# Substitutions in a nanobody against a bacterial DUF2442 protein

The target was a bacterial DUF2442 domain-containing protein, possibly represented here by a single domain. The modelled binding site comprised several strands, their neighbouring loops and a few helical residues.

Target sequence: MTISERLTDERVSDVRCTDDTLTVDLMDGRTISVPLAWFPRLATGTPAQRANWQPCAGGLGIHWPDLDEDLSTAGLLAGNPVPRAA

Starting nanobody (VHH): QVQLVESGGALVQPGGSLRLSCAASGFTSGIRVMRWYRQAPGKEREWVAAISIRRGTTTYEDSVKGRFTISRDDARNTVYLQMNSLKPEDTAVYYCAALVPVSSDDPRSSRVGVHWGQGTQVTVSS

Structure prediction before any mutation:
């Protein structure tokens, strides 16, 4: 495999939440925006709890310790909502 | 107009150190990621390192880990590549690249455009 011009990099660079949108930036400059409602644990958290995230799995995952939520960048890129019992 | 200007390339001896700079101006959409690439004579351009501008997250190509450090200034319009323990195989033209958002028809994801600097020559020779 050549590495001479690698453009893709799915590792997380930043995470932001509004009251209705989760936005994830990747190390290749892409941005993924999805409805916050897809993730009930995030949706019911406070803004401070949602802002308290950390990368995991070498940057391919996102962990919110206050909300016990984990998401993968691959899952977000695939666009599949996570089923929740509501 | 958007502009990237590299500087700091020089001739150095093996084991030496060099610091490259990349100054960005004119980017109204904001730069999301700055990257360093390099191109040795007769070879394809290869990725070296990246830094996210907002968060400061860094990544490195395996052969430079522990020797090269990418960083940004406080104003976040200049990015540096500190190169230590230089080897002859590090000889290349080094380019900075800015990854910026561009318009996208897909609301779930964005497209990125790449802007390139002019390059700065690094030569490691005994």
């Amino acid at each position: 495999m050549t590495i001479s011009e690698r453009l893709t990099d799915e590792r997380v660079s930043d995470v932001r939440c509004t009251d209705d949108t989760l936005t994830v930036d990747l190390m290749d400059g892409r941005t993924i925006s999805v409805p916050l409602a897809w993730f009930p644990r995030l949706a019911t958290g406070t803004p401070a709890q949602r802002a308290n995230w950390q990368p995991c799995a070498g940057g391919l995952g996102i962990h919110w310790p206050d909300l016990d939520e984990d998401l993968s960048t691959a899952g977000l890129l695939a666009g599949n909502p996570v089923p929740r019992a509501a | 107009q958007v502009q990237l200007v590299e500087s700091g390339g020089a001739l150095v001896q093996p084991g030496g150190s060099l610091r490259l700079s990349c100054a960005a101006s004119g980017f109204t959409s904001g730069i999301r990621v700055m990257r360093w690439y390099r191109q040795a004579p007769g070879k394809e351009r290869e990725w070296v390192a990246a830094i996210s501008i907002r968060r400061g997250t860094t990544t490195y190509e395996d052969s430079v880990k522990g020797r090269f450090t990418i960083s940004r200034d406080d104003a976040r319009n200049t990015v540096y590549l500190q190169m230590n323990s230089l080897k002859p195989e590090d000889t290349a033209v080094y380019y900075c690249a800015a990854l910026v958002p561009v318009s996208s028809d897909d609301p779930r994801s964005s497209r990125v455009g790449v802007h390139w600097g002019q390059g700065t020559q690094v030569t490691v020779s005994s």

Residues are numbered sequentially along each chain, without an antibody numbering scheme. All structures and outcomes described here are computed predictions, unverified by experiment. Each mutant was made from, and compared with, the best design so far, called the reference.

## R32Y

With R32Y, the binder was predicted to hold the target less firmly. The substitution exchanged a flexible, positive CDR1 side chain for an aromatic ring. Neither the starting design nor the mutant had a reliable pose, so no contact could explain the decline.

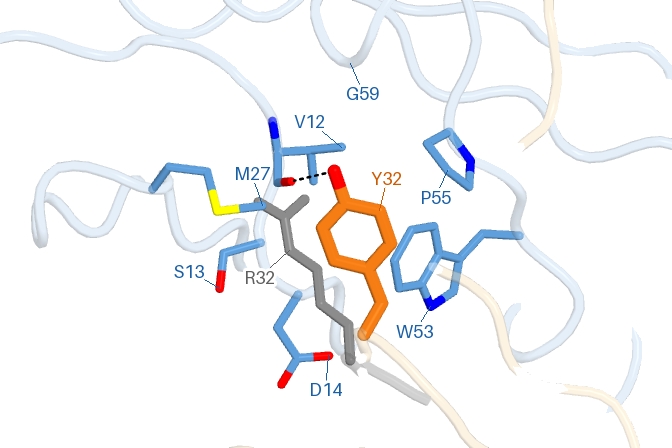
R32Y with the old binder laid onto the new pose, showing the old side chain in gray, the new in orange and target residues including S13, D14, M27 and W53 in blue. Here and below, any dashes link polar atoms that lie close in one sampled model; the discussion ignores those that don't recur across predictions.

## R54E+P107K

The binder was changed by R54E+P107K, and predicted binding suffered. One substitution reversed a charge in CDR2, and the other put lysine in place of a rigid CDR3 proline. Both poses were again uncertain, leaving the cause open and the starting design as the reference.

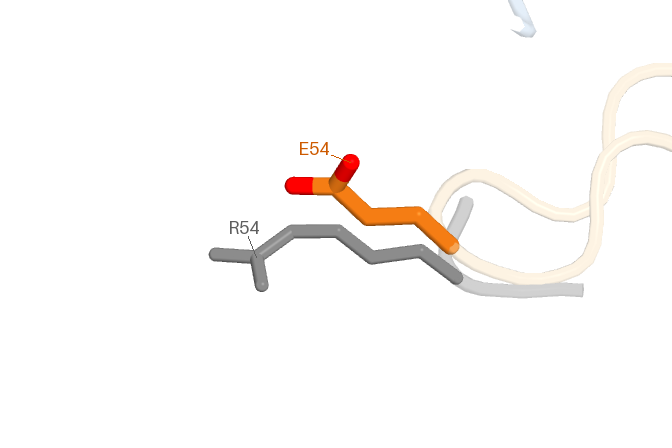
R54E with the old binder laid onto the new pose and no target residue near enough to draw.

## R108Y+R111D

In this binder, R108Y+R111D boosted predicted binding. A well-defined pose emerged, with Y108 of CDR3 lying against target V34 and W38 and making a main-chain hydrogen bond to target S33. Binder D111 only grazed target R30.

Tyrosine plausibly suited that hydrophobic patch better than arginine, and aspartate may have eased repulsion near target R30, but neither substitution was tested alone. Both were carried forward in the new reference.

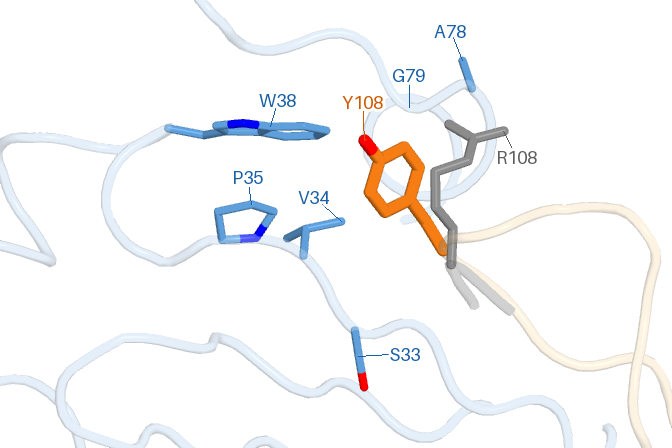
R108Y beside target S33, V34, P35 and W38.

## V112D

With V112D, the modelled binder held the target far less firmly. In the reference, this CDR3 valine rested against target D28, G29 and R30, whereas the mutant could not be placed reliably. The spot probably needed a compact, nonpolar side chain, which aspartate could not supply.

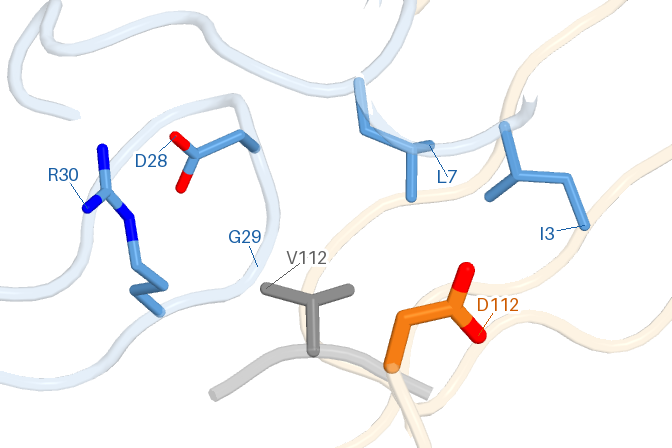
V112D laid onto the reference pose, near target L7, D28, G29 and R30.

## P101L

The binder was changed by P101L, and the predicted result was weaker binding. This CDR3 proline had only brushed target G29 and T31, yet leucine left the pose uncertain. Such light contact explained little, so the proline ring may have served mainly to restrain the loop.

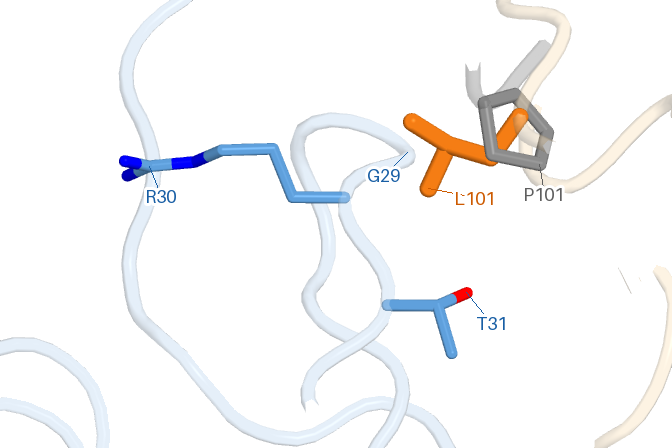
P101L laid onto the reference pose, near target G29, R30 and T31.

## R54N+P101H

In this binder, R54N+P101H greatly reduced predicted binding. R54 in CDR2 had formed a salt bridge with target D14 while lying against the like-charged target R16, and P101 had skimmed target G29 and T31. No dependable pose remained. Losing the proline may again have hurt, although its share could not be separated from that of R54N.

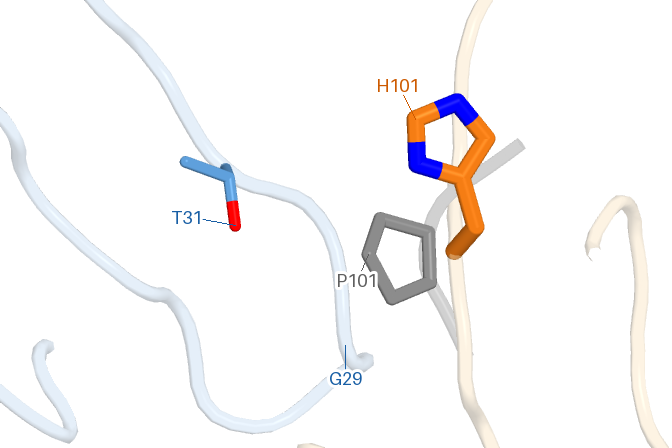
P101H laid onto the reference pose, beside target G29 and T31.

## V112L

With V112L, the binder was expected to hold the target much less firmly. Valine's fit against target D28, G29 and R30 gave way to an unresolved pose. Leucine is also hydrophobic, but it is longer and branches farther from the backbone, which suggested that size and shape mattered here.

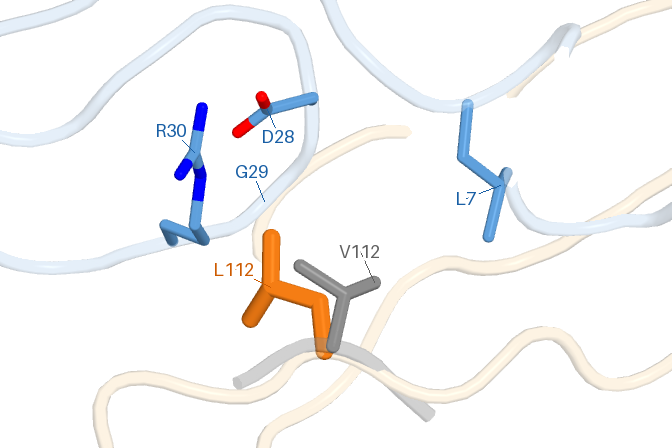
V112L laid onto the reference pose, near target L7, D28, G29 and R30.

## R35Y+T57L

The binder was changed by R35Y+T57L, which impaired computed binding. R35 in CDR1 had leaned on target L7 and hydrogen-bonded to the backbones of target L7 and M27. Tyrosine kept only the M27 bond. In CDR2, residue 57 left target M27 for V12, S13 and P55.

The whole pose shifted. Binder L99 moved from target D28 to G29, while binder Y108 met target R16 and lost its main-chain bond to S33. Those lost hydrogen bonds may have accounted for the decline, but this pair alone could not show which substitution was responsible.

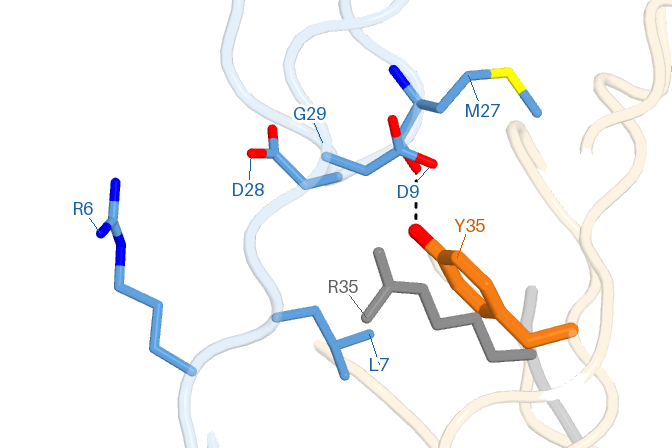
R35Y among target R6, L7, M27 and D28.

## S110Q+V114Q

In this binder, S110Q+V114Q sharply reduced modelled binding. In CDR3, S110 had bonded to the backbone of target T31 through both its main chain and its hydroxyl, and V114 had rested on target L7. The mutant had no convincing pose. Glutamine may have been too long for the first role, too polar for the second, or both.

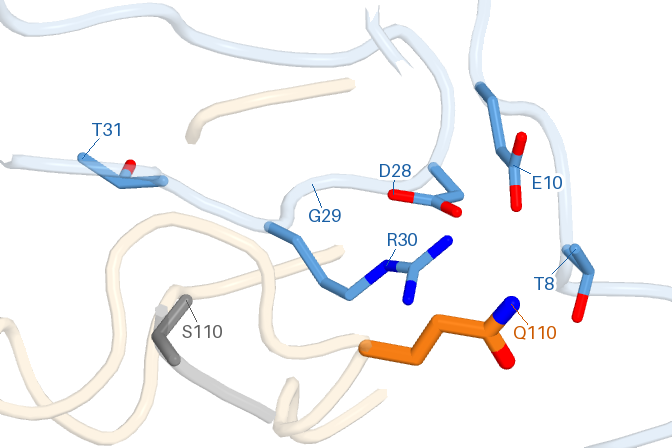
S110Q laid onto the reference pose, near target D28, G29, R30 and T31.

## I51L+V112Q

With I51L+V112Q, the predicted hold on the target was far weaker. I51 in CDR2 had scarcely reached target M27, whereas V112 had sat against target D28, G29 and R30. The mutant's placement was uncertain. Earlier single substitutions at 112 made V112Q the likelier cause, without excluding a contribution from I51L.

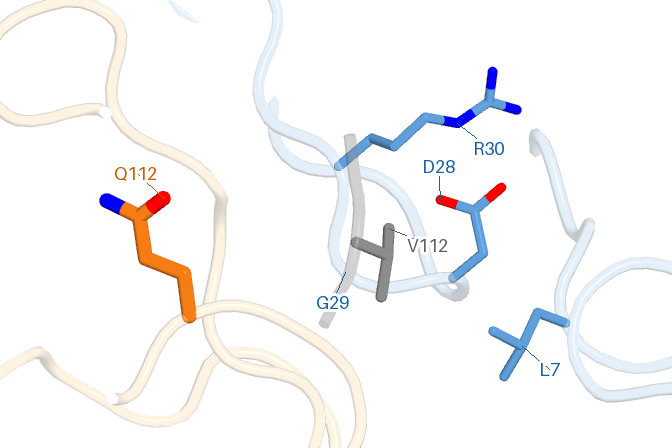
V112Q laid onto the reference pose, near target L7, D28, G29 and R30.

## V33F+S109L

The binder was changed by V33F+S109L, and a loss of predicted binding followed. V33 in CDR1 had contacted target M27, and S109 in CDR3 had contacted target I32. With both side chains enlarged, no trustworthy pose emerged. Crowding at either position was a possible reason.

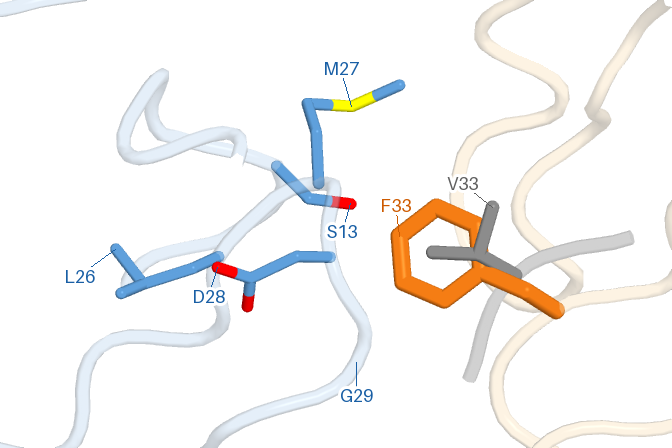
V33F beside target S13, L26, M27, D28 and G29.

## V112Y

In this binder, V112Y severely reduced expected binding. A large ring replaced the valine next to target D28, G29 and R30, and the pose became unreliable. Acidic, longer aliphatic and aromatic replacements had each been costly alone, pointing to a close steric fit for valine.

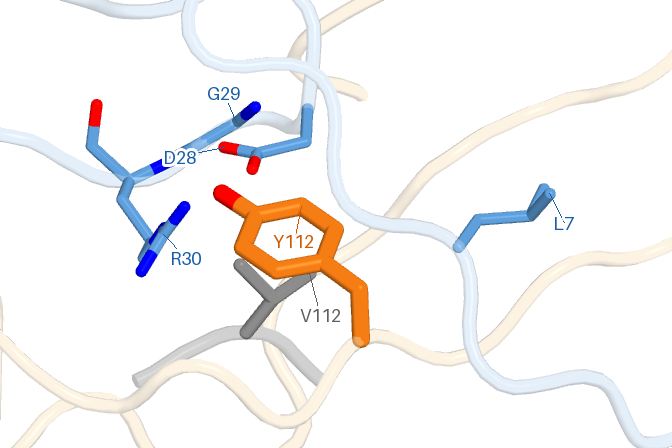
V112Y beside target L7, D28, G29 and R30.

## T57L+D106N

With T57L+D106N, the binder was predicted to hold the target more firmly. Threonine 57 had touched target M27, whereas leucine settled against target S13. In CDR3, D106 had grazed target L77, and asparagine made no lasting contact. Binder V114 also lost its contact with target L7.

These contacts did not clearly explain the gain, which could have come from leucine's larger nonpolar surface or from removing a charge. The result did suggest that T57L alone had not caused the decline with R35Y+T57L. Both T57L and D106N joined the reference.

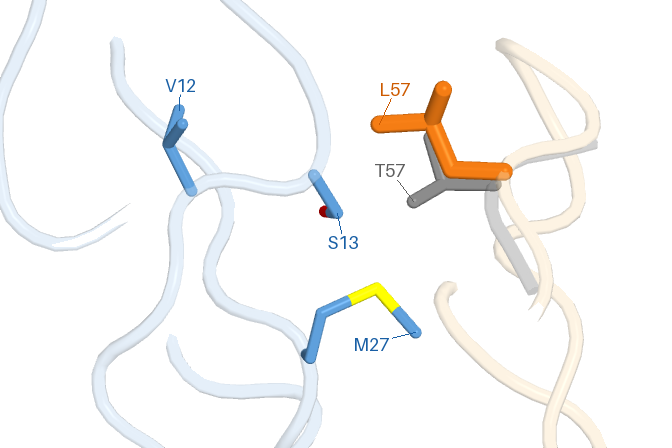
T57L beside target V12, S13 and M27.

## A50P

The binder was changed by A50P, and the computed consequence was a large impairment. This CDR2 alanine had made only glancing contact with target M27, yet the mutant lacked a settled pose. Proline removes a backbone hydrogen-bond donor and restricts the chain, so it may have distorted the support for CDR2.

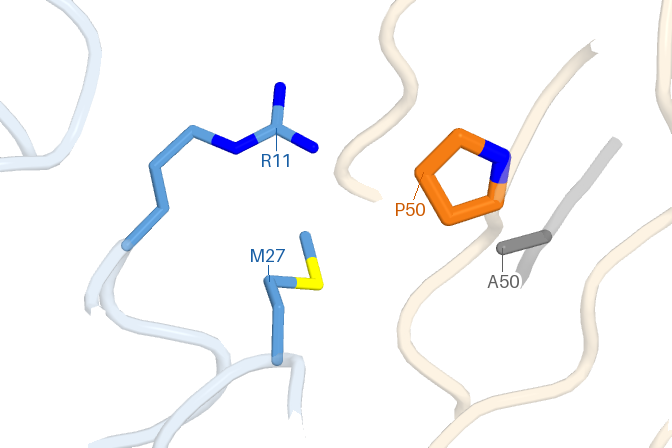
A50P near target R11 and M27.

## R32F+R55F

In this binder, R32F+R55F greatly reduced predicted binding. R32 had formed a salt bridge with target D25, despite the nearby positive charge of target R16. R55 in CDR2 had paired with target D14 and lain against target W53. Phenylalanine could form neither salt bridge, a plausible reason why no clear pose survived, though the separate costs were unknown.

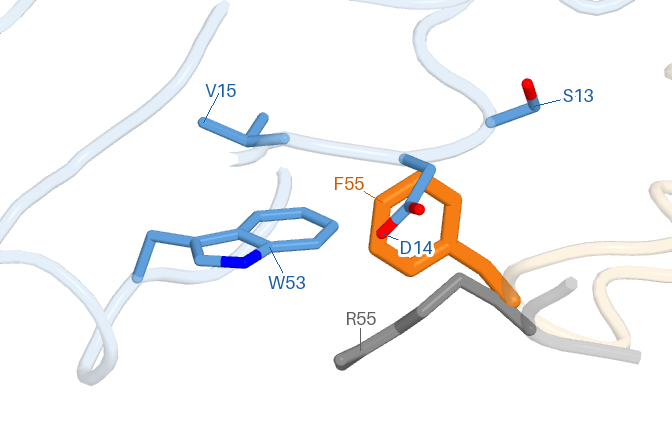
R55F laid onto the reference pose, near target S13, D14, V15 and W53.

## S110N

With S110N, the modelled binder held the target less firmly. Asparagine lay against target R30 and gave up serine's hydrogen bonds to target T31. Binder Y108 also lost its bond to target S33 and its packing with V34 and W38. The small serine thus appeared to keep this stretch of CDR3 aligned along the target strand.

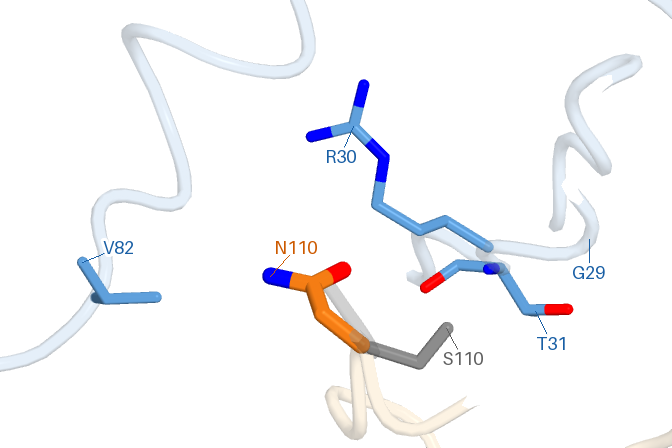
S110N beside target G29, R30, T31 and V82.

## R35L+L57G

The binder was changed by R35L+L57G, and predicted binding fell steeply. Leucine could not reproduce the hydrogen bond from R35 to the backbone of target L7, and glycine had no side chain to set against target S13. Either loss could have contributed to the mutant's poorly defined pose.

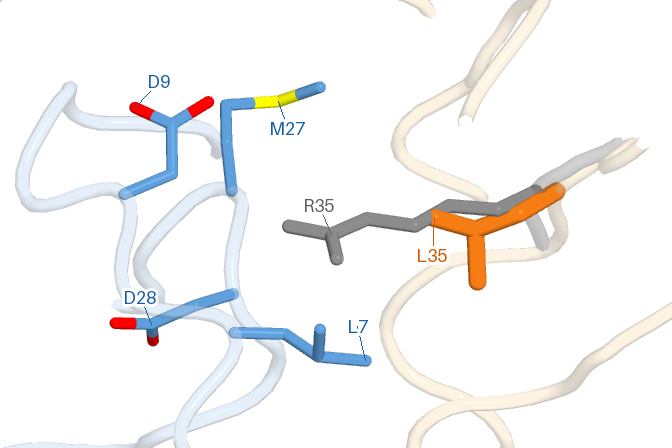
R35L laid onto the reference pose, near target L7, D9, M27 and D28.

## S109V

In this binder, S109V strongly boosted predicted binding. Serine had contacted target I32, and valine kept that contact while also reaching target L77. Binder L99 additionally met target G29.

Valine probably matched this hydrophobic patch better, and its preference for extended backbone may have helped its neighbours pair with the target strand. Leucine had been tried here only alongside V33F, so its own effect remained unknown. S109V was carried into the reference.

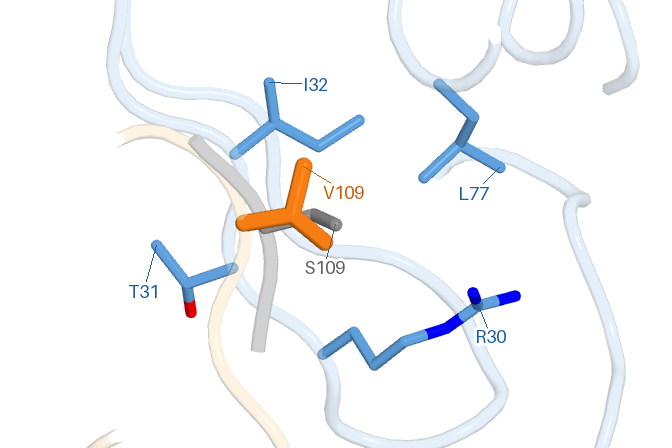
S109V beside target R30, T31, I32 and L77.

## R54Y

With R54Y, the binder was predicted to hold the target about as firmly. Tyrosine only brushed target D14, giving up arginine's salt bridge but also removing a positive charge near target R16. The two effects may have roughly cancelled, and the reference kept its arginine.

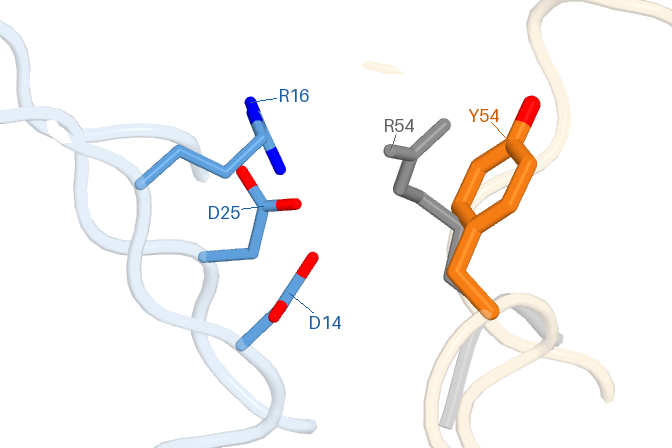
R54Y beside target D14, R16 and D25.

## T57L+D106N+Y108, V109 and D111 together

The best design overall carried T57L+D106N+R108Y+S109V+R111D. It had a well-defined modelled interface and was predicted to bind far better than the starting nanobody.

Final sequence: QVQLVESGGALVQPGGSLRLSCAASGFTSGIRVMRWYRQAPGKEREWVAAISIRRGLTTYEDSVKGRFTISRDDARNTVYLQMNSLKPEDTAVYYCAALVPVSSDNPYVSDVGVHWGQGTQVTVSS

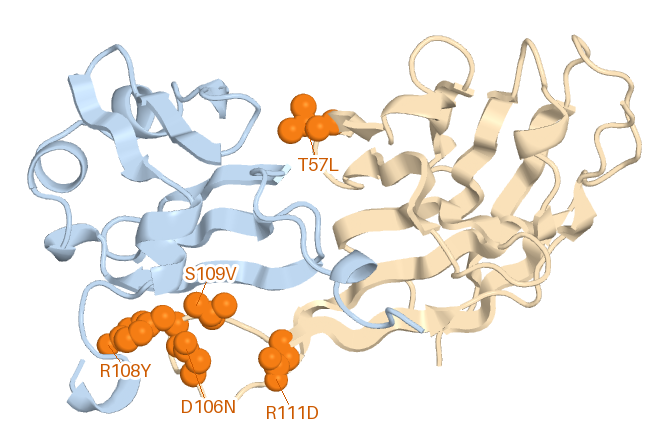
The whole final complex, with the target in pale blue, the binder in pale orange and side chains that differ from the start as orange spheres.

The predictions favored a CDR3 lying along the target strand from T31 to V34. That meant an aromatic residue at binder position 108 against target V34 and W38, a compact hydrophobe at 109 against target I32 and L77, serine at 110 bonding to target T31, and valine at 112 against target G29 and R30. Single substitutions supported the choices at 109, 110 and 112, whereas the evidence for Y108 came from a pair.

Around this core, the favored binder used R35 to hydrogen-bond to the backbone of target R6, L7 and M27, R32 to pair with target D25, and R55 to cover target D14 and W53. Its V33 and L57 supplied nonpolar contact with target M27 and S13, respectively. These positions were changed only in pairs, so their individual importance was less certain. Position 54 tolerated tyrosine.

The predictions argued against replacing binder V112 or P101, lengthening S110, putting proline at 50, or removing both R32 and R55. Above all, they favored small, closely fitting side chains where CDR3 met the target strand.